# A nanobody against a Geobacter soli transporter

The target is a transporter protein from Geobacter soli, or possibly one domain of it. The binding site spans several of its strands and neighbouring loops.

Target sequence: MKVSARNVLLGTVSGITRGAVNAEVSLALKGGPPIAAVVTNASIDSLGLAVGKEAYAIVKASSIIIGTDLHGATVSARNIMCGTIVKVIEGPVSTEVDVEIGAGNTLSAVITHESAVRLGLREGGHACALFKASSVILGVN

Starting nanobody: QVQLVESGGGLVQAGGSLRLSCAASGFTISDADLYWYRQAPGKEREWVAAIMEGGSTGEYADSVKGRFTISRDNAKNTVYLQMNSLKPEDTAVYYCYVQGSVNYWGQGTQVTVSA

Numbering is sequential along each chain, with no antibody scheme. All structures and effects on binding described here are computed predictions, not laboratory measurements.

At the start, binder Y35, Y37 and Y97 rest against target P34, while binder D33, Q99 and N103 make polar contacts with target R78. Each variant changes the working design, the best nanobody so far.

## Around target P34 and V51

What happens with Y35H+Y97A+N103Q? The modelled interface deteriorates, and no reliable pose emerges. Binder Y35 had hydrogen-bonded to target S26, Y97 had covered target P33 and P34, and N103 had bonded to the backbone of target R78. Losing tyrosine rings beside the prolines may matter, but the changes cannot be separated.

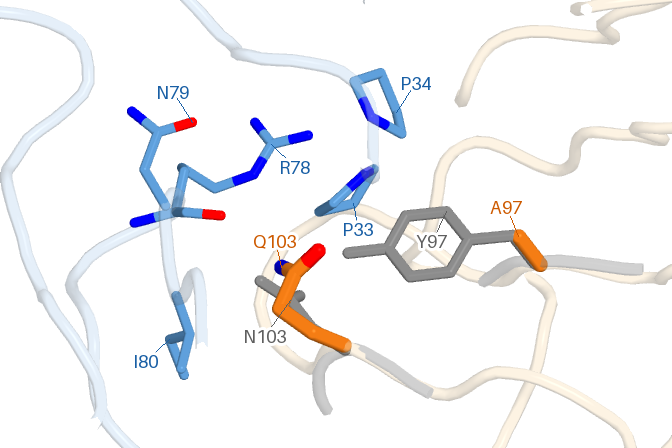
N103Q and Y97A near target P33, P34 and R78, overlaid on the earlier pose, with old side chains gray, new ones orange and target residues blue. Each close-up shows one of several predicted models, with close polar atoms joined by dashes; some don't hold up in repeat predictions, and the text doesn't count them.

What does E59D do in CDR2? It improves the modelled interface and joins the working design. Aspartate keeps the negative charge on a shorter side chain. Both residues lie against target V51, so the contacts do not explain the gain.

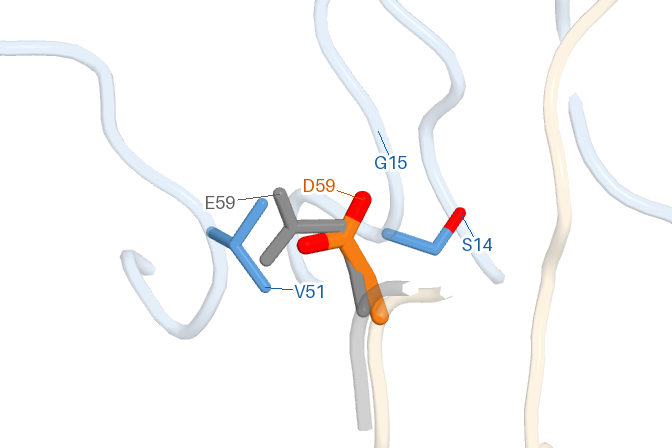
E59D beside target S14, G15 and V51.

## CDR3 along the target prolines

How does Y97L+G100L+Y104S fare? The modelled interface deteriorates sharply, leaving the binder's placement uncertain. These changes remove aromatic rings that met target P33, P34 and H71, and replace a flexible glycine that grazed target R78. Lost packing or a distorted CDR3 could be responsible.

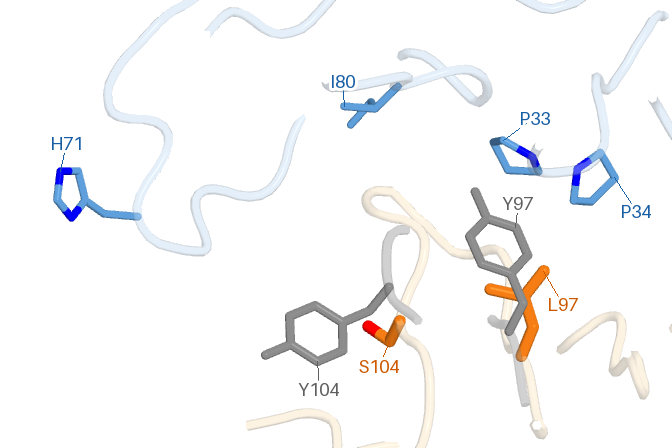
Y97L and Y104S with target P33, P34, H71 and I80.

And Y97L+Q99I+G100D? The modelled interface deteriorates badly, with no trustworthy pose. Binder Q99 had hydrogen-bonded to the backbone of target P34 and R78, which an isoleucine side chain cannot do. The ring at binder position 97 also goes, and any benefit from an acid near target R78 fails to compensate.

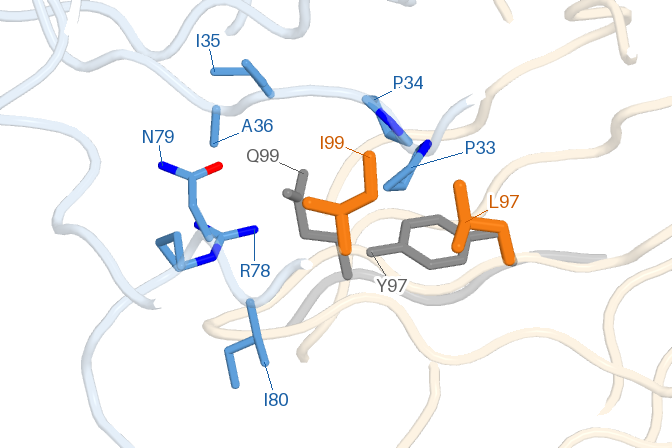
Q99I and Y97L overlaid on the earlier pose, near target P33 to A36 and R78 to I80.

## The surface around target A36 and R78

What comes of D31N+M52N+Q99W? The modelled interface improves, and all three changes are carried forward. Binder W99 spreads over target S26, P34, I35, A36 and R78 while keeping a hydrogen bond to the R78 backbone. Tryptophan plausibly suits this spot because it combines a broad nonpolar face with a hydrogen-bond donor.

In CDR2, N52 only brushes target T17, whereas methionine had lain against target G15 and S26. Binder position 31 has no lasting contact either way. Binder Y35 switches its hydrogen bond from target S26 to S14, and binder W47 gains target T12. This variant alone cannot assign the credit.

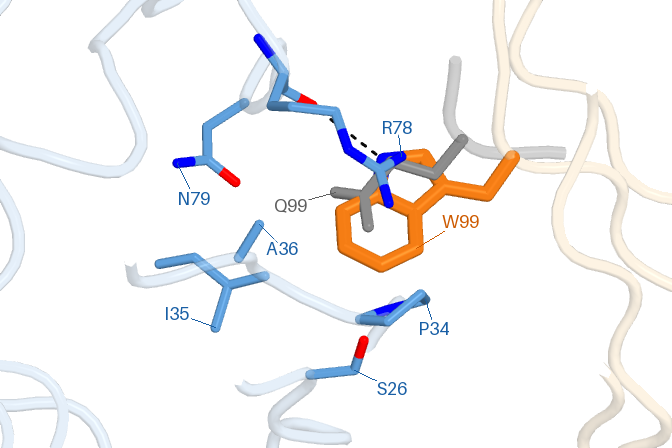
Q99W among target S26, P34, I35, A36, R78 and N79.

What does W99M do alone? The modelled interface deteriorates steeply. Methionine holds no stable target contact, the pose shifts, and binder Y35 loses its hold on target S14. This single change suggests that tryptophan anchors the arrangement in a way a flexible, nonpolar chain cannot.

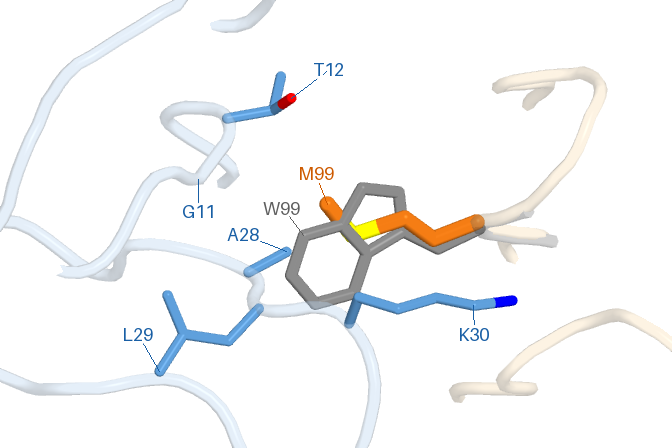
W99M with the old binder overlaid on the new pose, near target G11, T12 and A28 to K30.

How about N52M+W99M+V102I? A large deterioration of the modelled interface follows, and the pose becomes unreliable. Binder N52 and V102 had only skimmed target T17 and T74. Enlarging them does not rescue W99M, which is the likeliest cause given its effect alone.

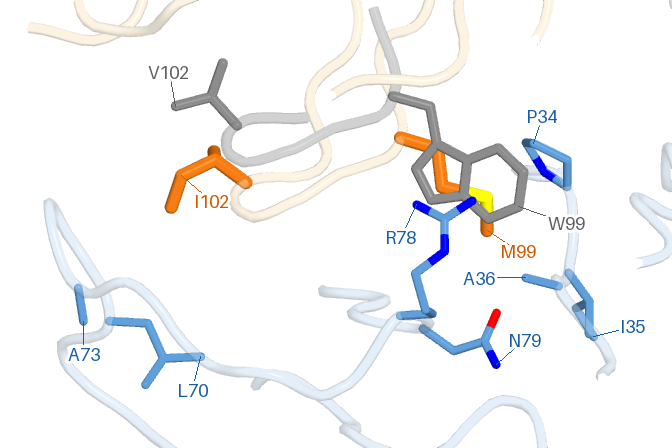
W99M and V102I near target P34 to A36, L70, A73, R78 and N79.

## CDR3 beside target T74 and I80

What is the effect of S101P? The modelled interface deteriorates markedly. Serine's light touch on target T74 disappears, as does the hydrogen bond from binder W99 to the target R78 backbone. Proline restricts the backbone and may bend CDR3 enough to disturb that nearby bond.

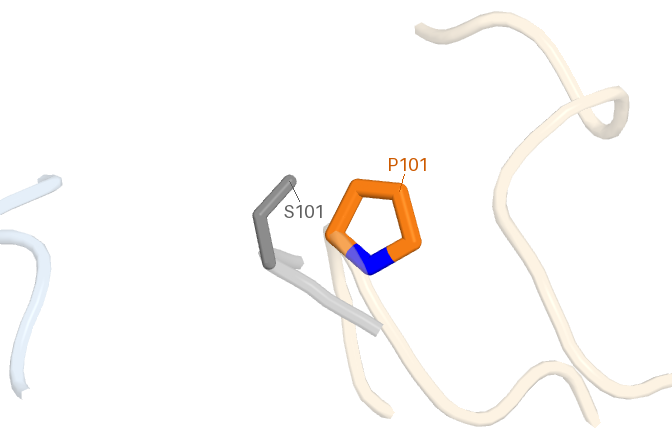
S101P, with no target residue close enough to be drawn.

Where does N103S lead? The modelled interface deteriorates greatly, and no dependable pose is found. In the working design, binder N103 makes only glancing contact with target I80, too little to explain the result. Its amide might help shape CDR3.

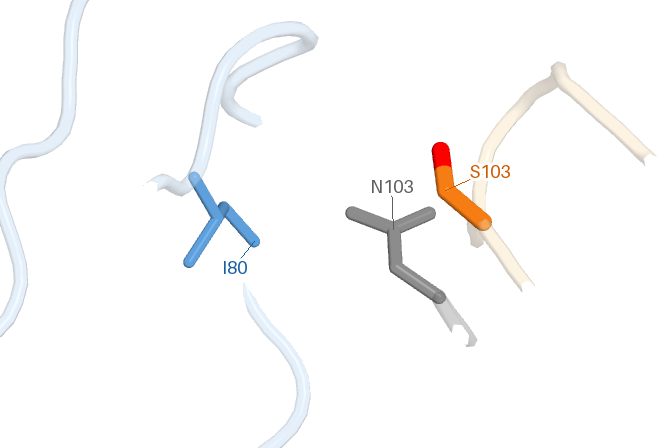
N103S beside target I80.

## CDR2 and CDR3 across the strands

What follows from A50T+D59E+S101T? The modelled interface improves, making this the working design, with glutamate back at position 59. Local contacts hardly differ: binder T50 grazes target S14, E59 lies on target V51, and T101 grazes target T74.

Elsewhere, binder N103 gains a hydrogen bond to the target I80 backbone, binder W105 meets target G32, and binder D33 is no longer close to the like-charged target E24. The branched threonines may subtly reseat the loops, though no change is isolated.

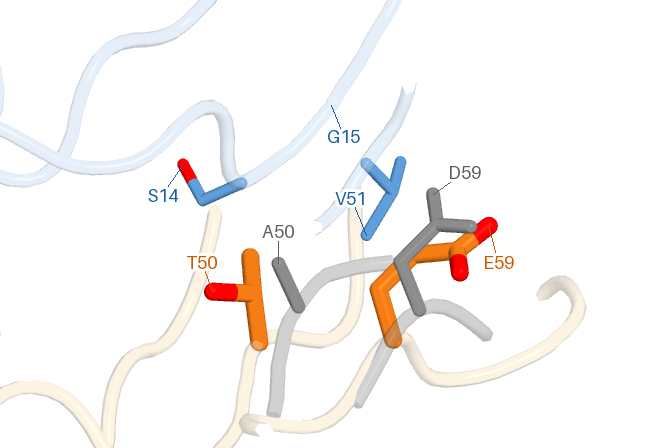
D59E and A50T with target S14, G15 and V51.

How does N52I+W99F+N103K turn out? The modelled interface deteriorates heavily. Binder F99 covers the same target residues as tryptophan, but its ring cannot donate a hydrogen bond, and it bonds to target R78 only through its own backbone. Binder K103 trades the bond to the target I80 backbone for one to the R78 backbone, bringing a positive charge near that arginine. Binder I52 merely skims target G15 to T17. The smaller ring or the added charge may be the cost.

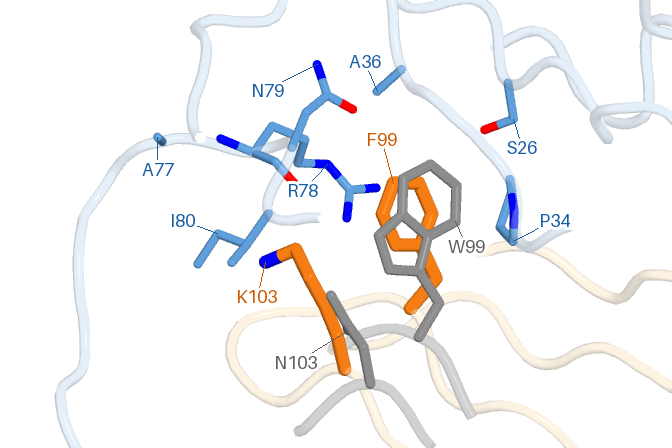
W99F and N103K near target S26, P34, A36 and A77 to I80.

What about Y35S+Y97R+W99Y? The modelled interface deteriorates severely, without a credible pose. All three original rings had pressed on target P34, and binder Y35 had also bonded to target S14. Serine is probably too short to serve both, while arginine and tyrosine alter the rest of the proline's cover.

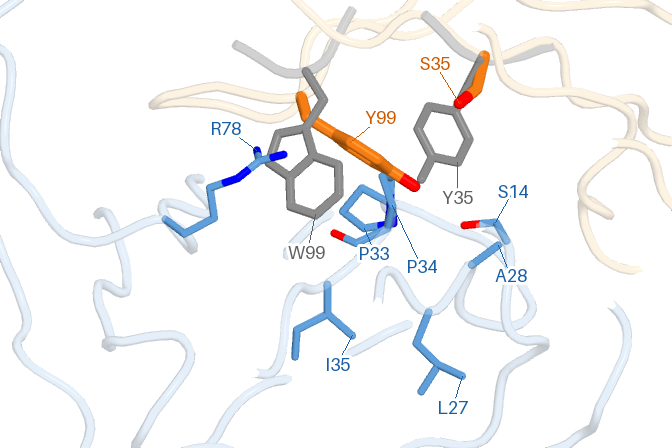
W99Y and Y35S overlaid on the earlier pose, near target S14, A28, P33 to I35 and R78.

What does E59D do in the present working design? This time the modelled interface deteriorates sharply. Aspartate still touches target V51. Binder Y35 and W99 gain contacts with target S26, while binder Y37 loses target G32. These shifts offer no clear explanation, but the reversal suggests that the preferred acid depends on the surrounding sequence.

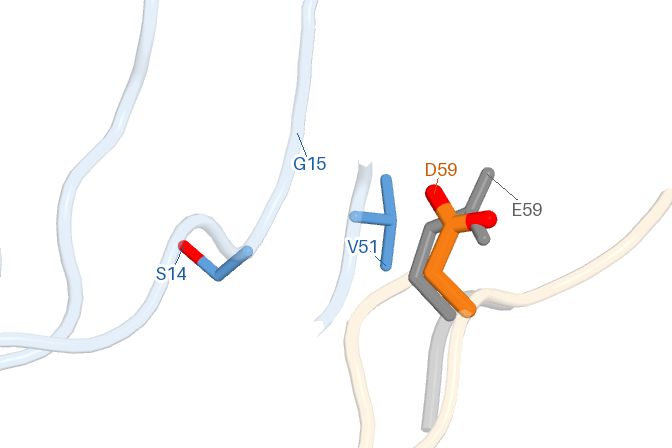
E59D near target S14, G15 and V51.

## The aromatic cluster and surrounding loops

What results from Y35F+W99D+T101S? The modelled interface deteriorates drastically, and the binder cannot be placed with confidence. Phenylalanine lacks the hydroxyl for bonding to target S14, and a small, charged aspartate is unlikely to replace tryptophan across target P34 to A36. Binder T101 had only brushed target T74.

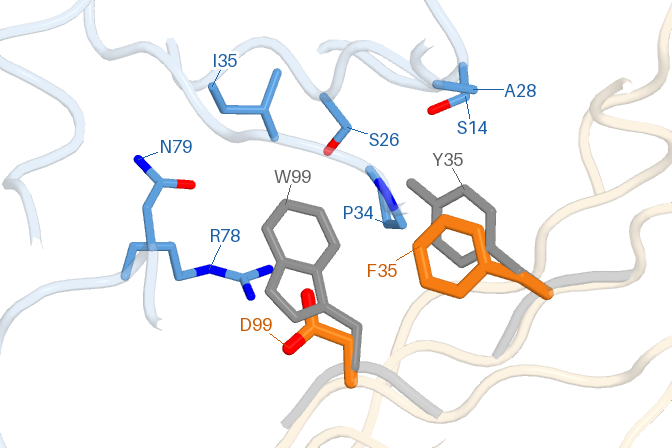
W99D and Y35F overlaid on the earlier pose, near target S14, S26, P34, I35 and R78.

What does G54Q do in CDR2? The modelled interface stays essentially level, and the working design stands. Neither residue holds a target contact, which probably explains the tolerance, although binder W47 picks up target V51.

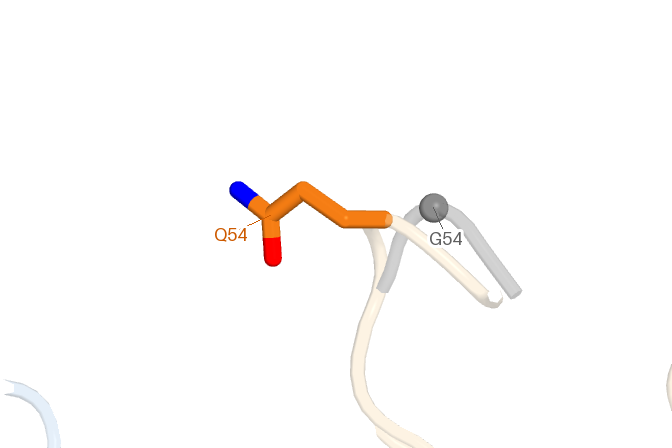
G54Q, with no target residue within drawing range.

How does N31G+W99M+T101S compare? The modelled interface deteriorates by a wide margin. Binder M99 reaches target P34 and R78 but loses I35, A36 and the backbone hydrogen bond. Binder Y35 lets go of target S14, and Y37 of target G32. Binder position 31 remains out of contact and 101 still grazes target T74, so W99M is again the probable cause.

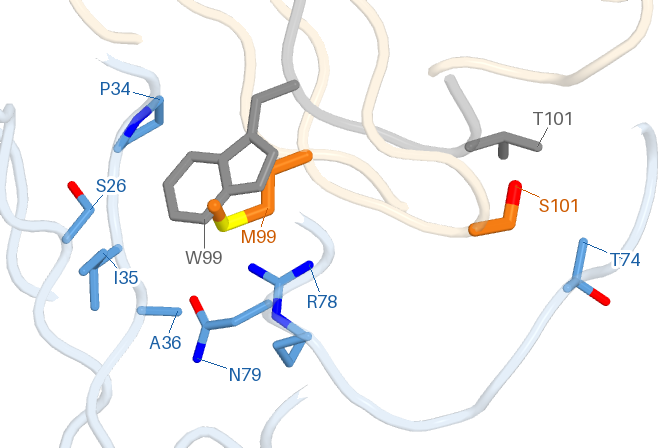
W99M and T101S near target S26, P34 to A36, T74 and R78.

## The whole interface

The best design differs from the start by D31N+A50T+M52N+Q99W+S101T. Its modelled interface is greatly improved and confidently predicted.

Its sequence: QVQLVESGGGLVQAGGSLRLSCAASGFTISNADLYWYRQAPGKEREWVATINEGGSTGEYADSVKGRFTISRDNAKNTVYLQMNSLKPEDTAVYYCYVWGTVNYWGQGTQVTVSA

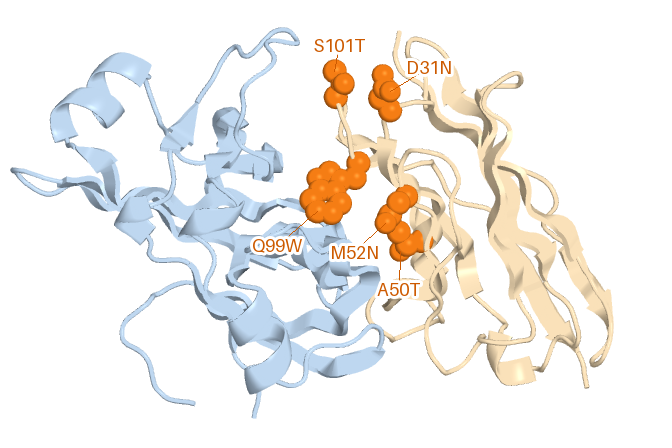
The final complex, with the target pale blue, the binder pale orange and side chains that differ from the start as orange spheres.

The predictions favor aromatic cover over target P33 to A36. Tryptophan at binder position 99 has the clearest support, spanning P34 to A36 and bonding to the target R78 backbone. Tyrosines at binder positions 35 and 97 flank the prolines, with Y35 also bonding to target S14. Every variant replacing either tyrosine deteriorates, though always with other changes present.

Around this core, the predictions favor asparagine at binder position 103, bonded to the target I80 backbone, and glutamate at 59 alongside threonines at 50 and 101. Other contacts go untested: binder D33 forms a salt bridge with target R78, framework W47 covers target T12, S14 and A28, and framework Y37, R45 and W105 meet target G31 to P33.

The predictions argue against smaller side chains at binder position 99, proline at 101 and serine at 103, and against assuming that even a conservative change behaves the same once the rest of the binder has changed.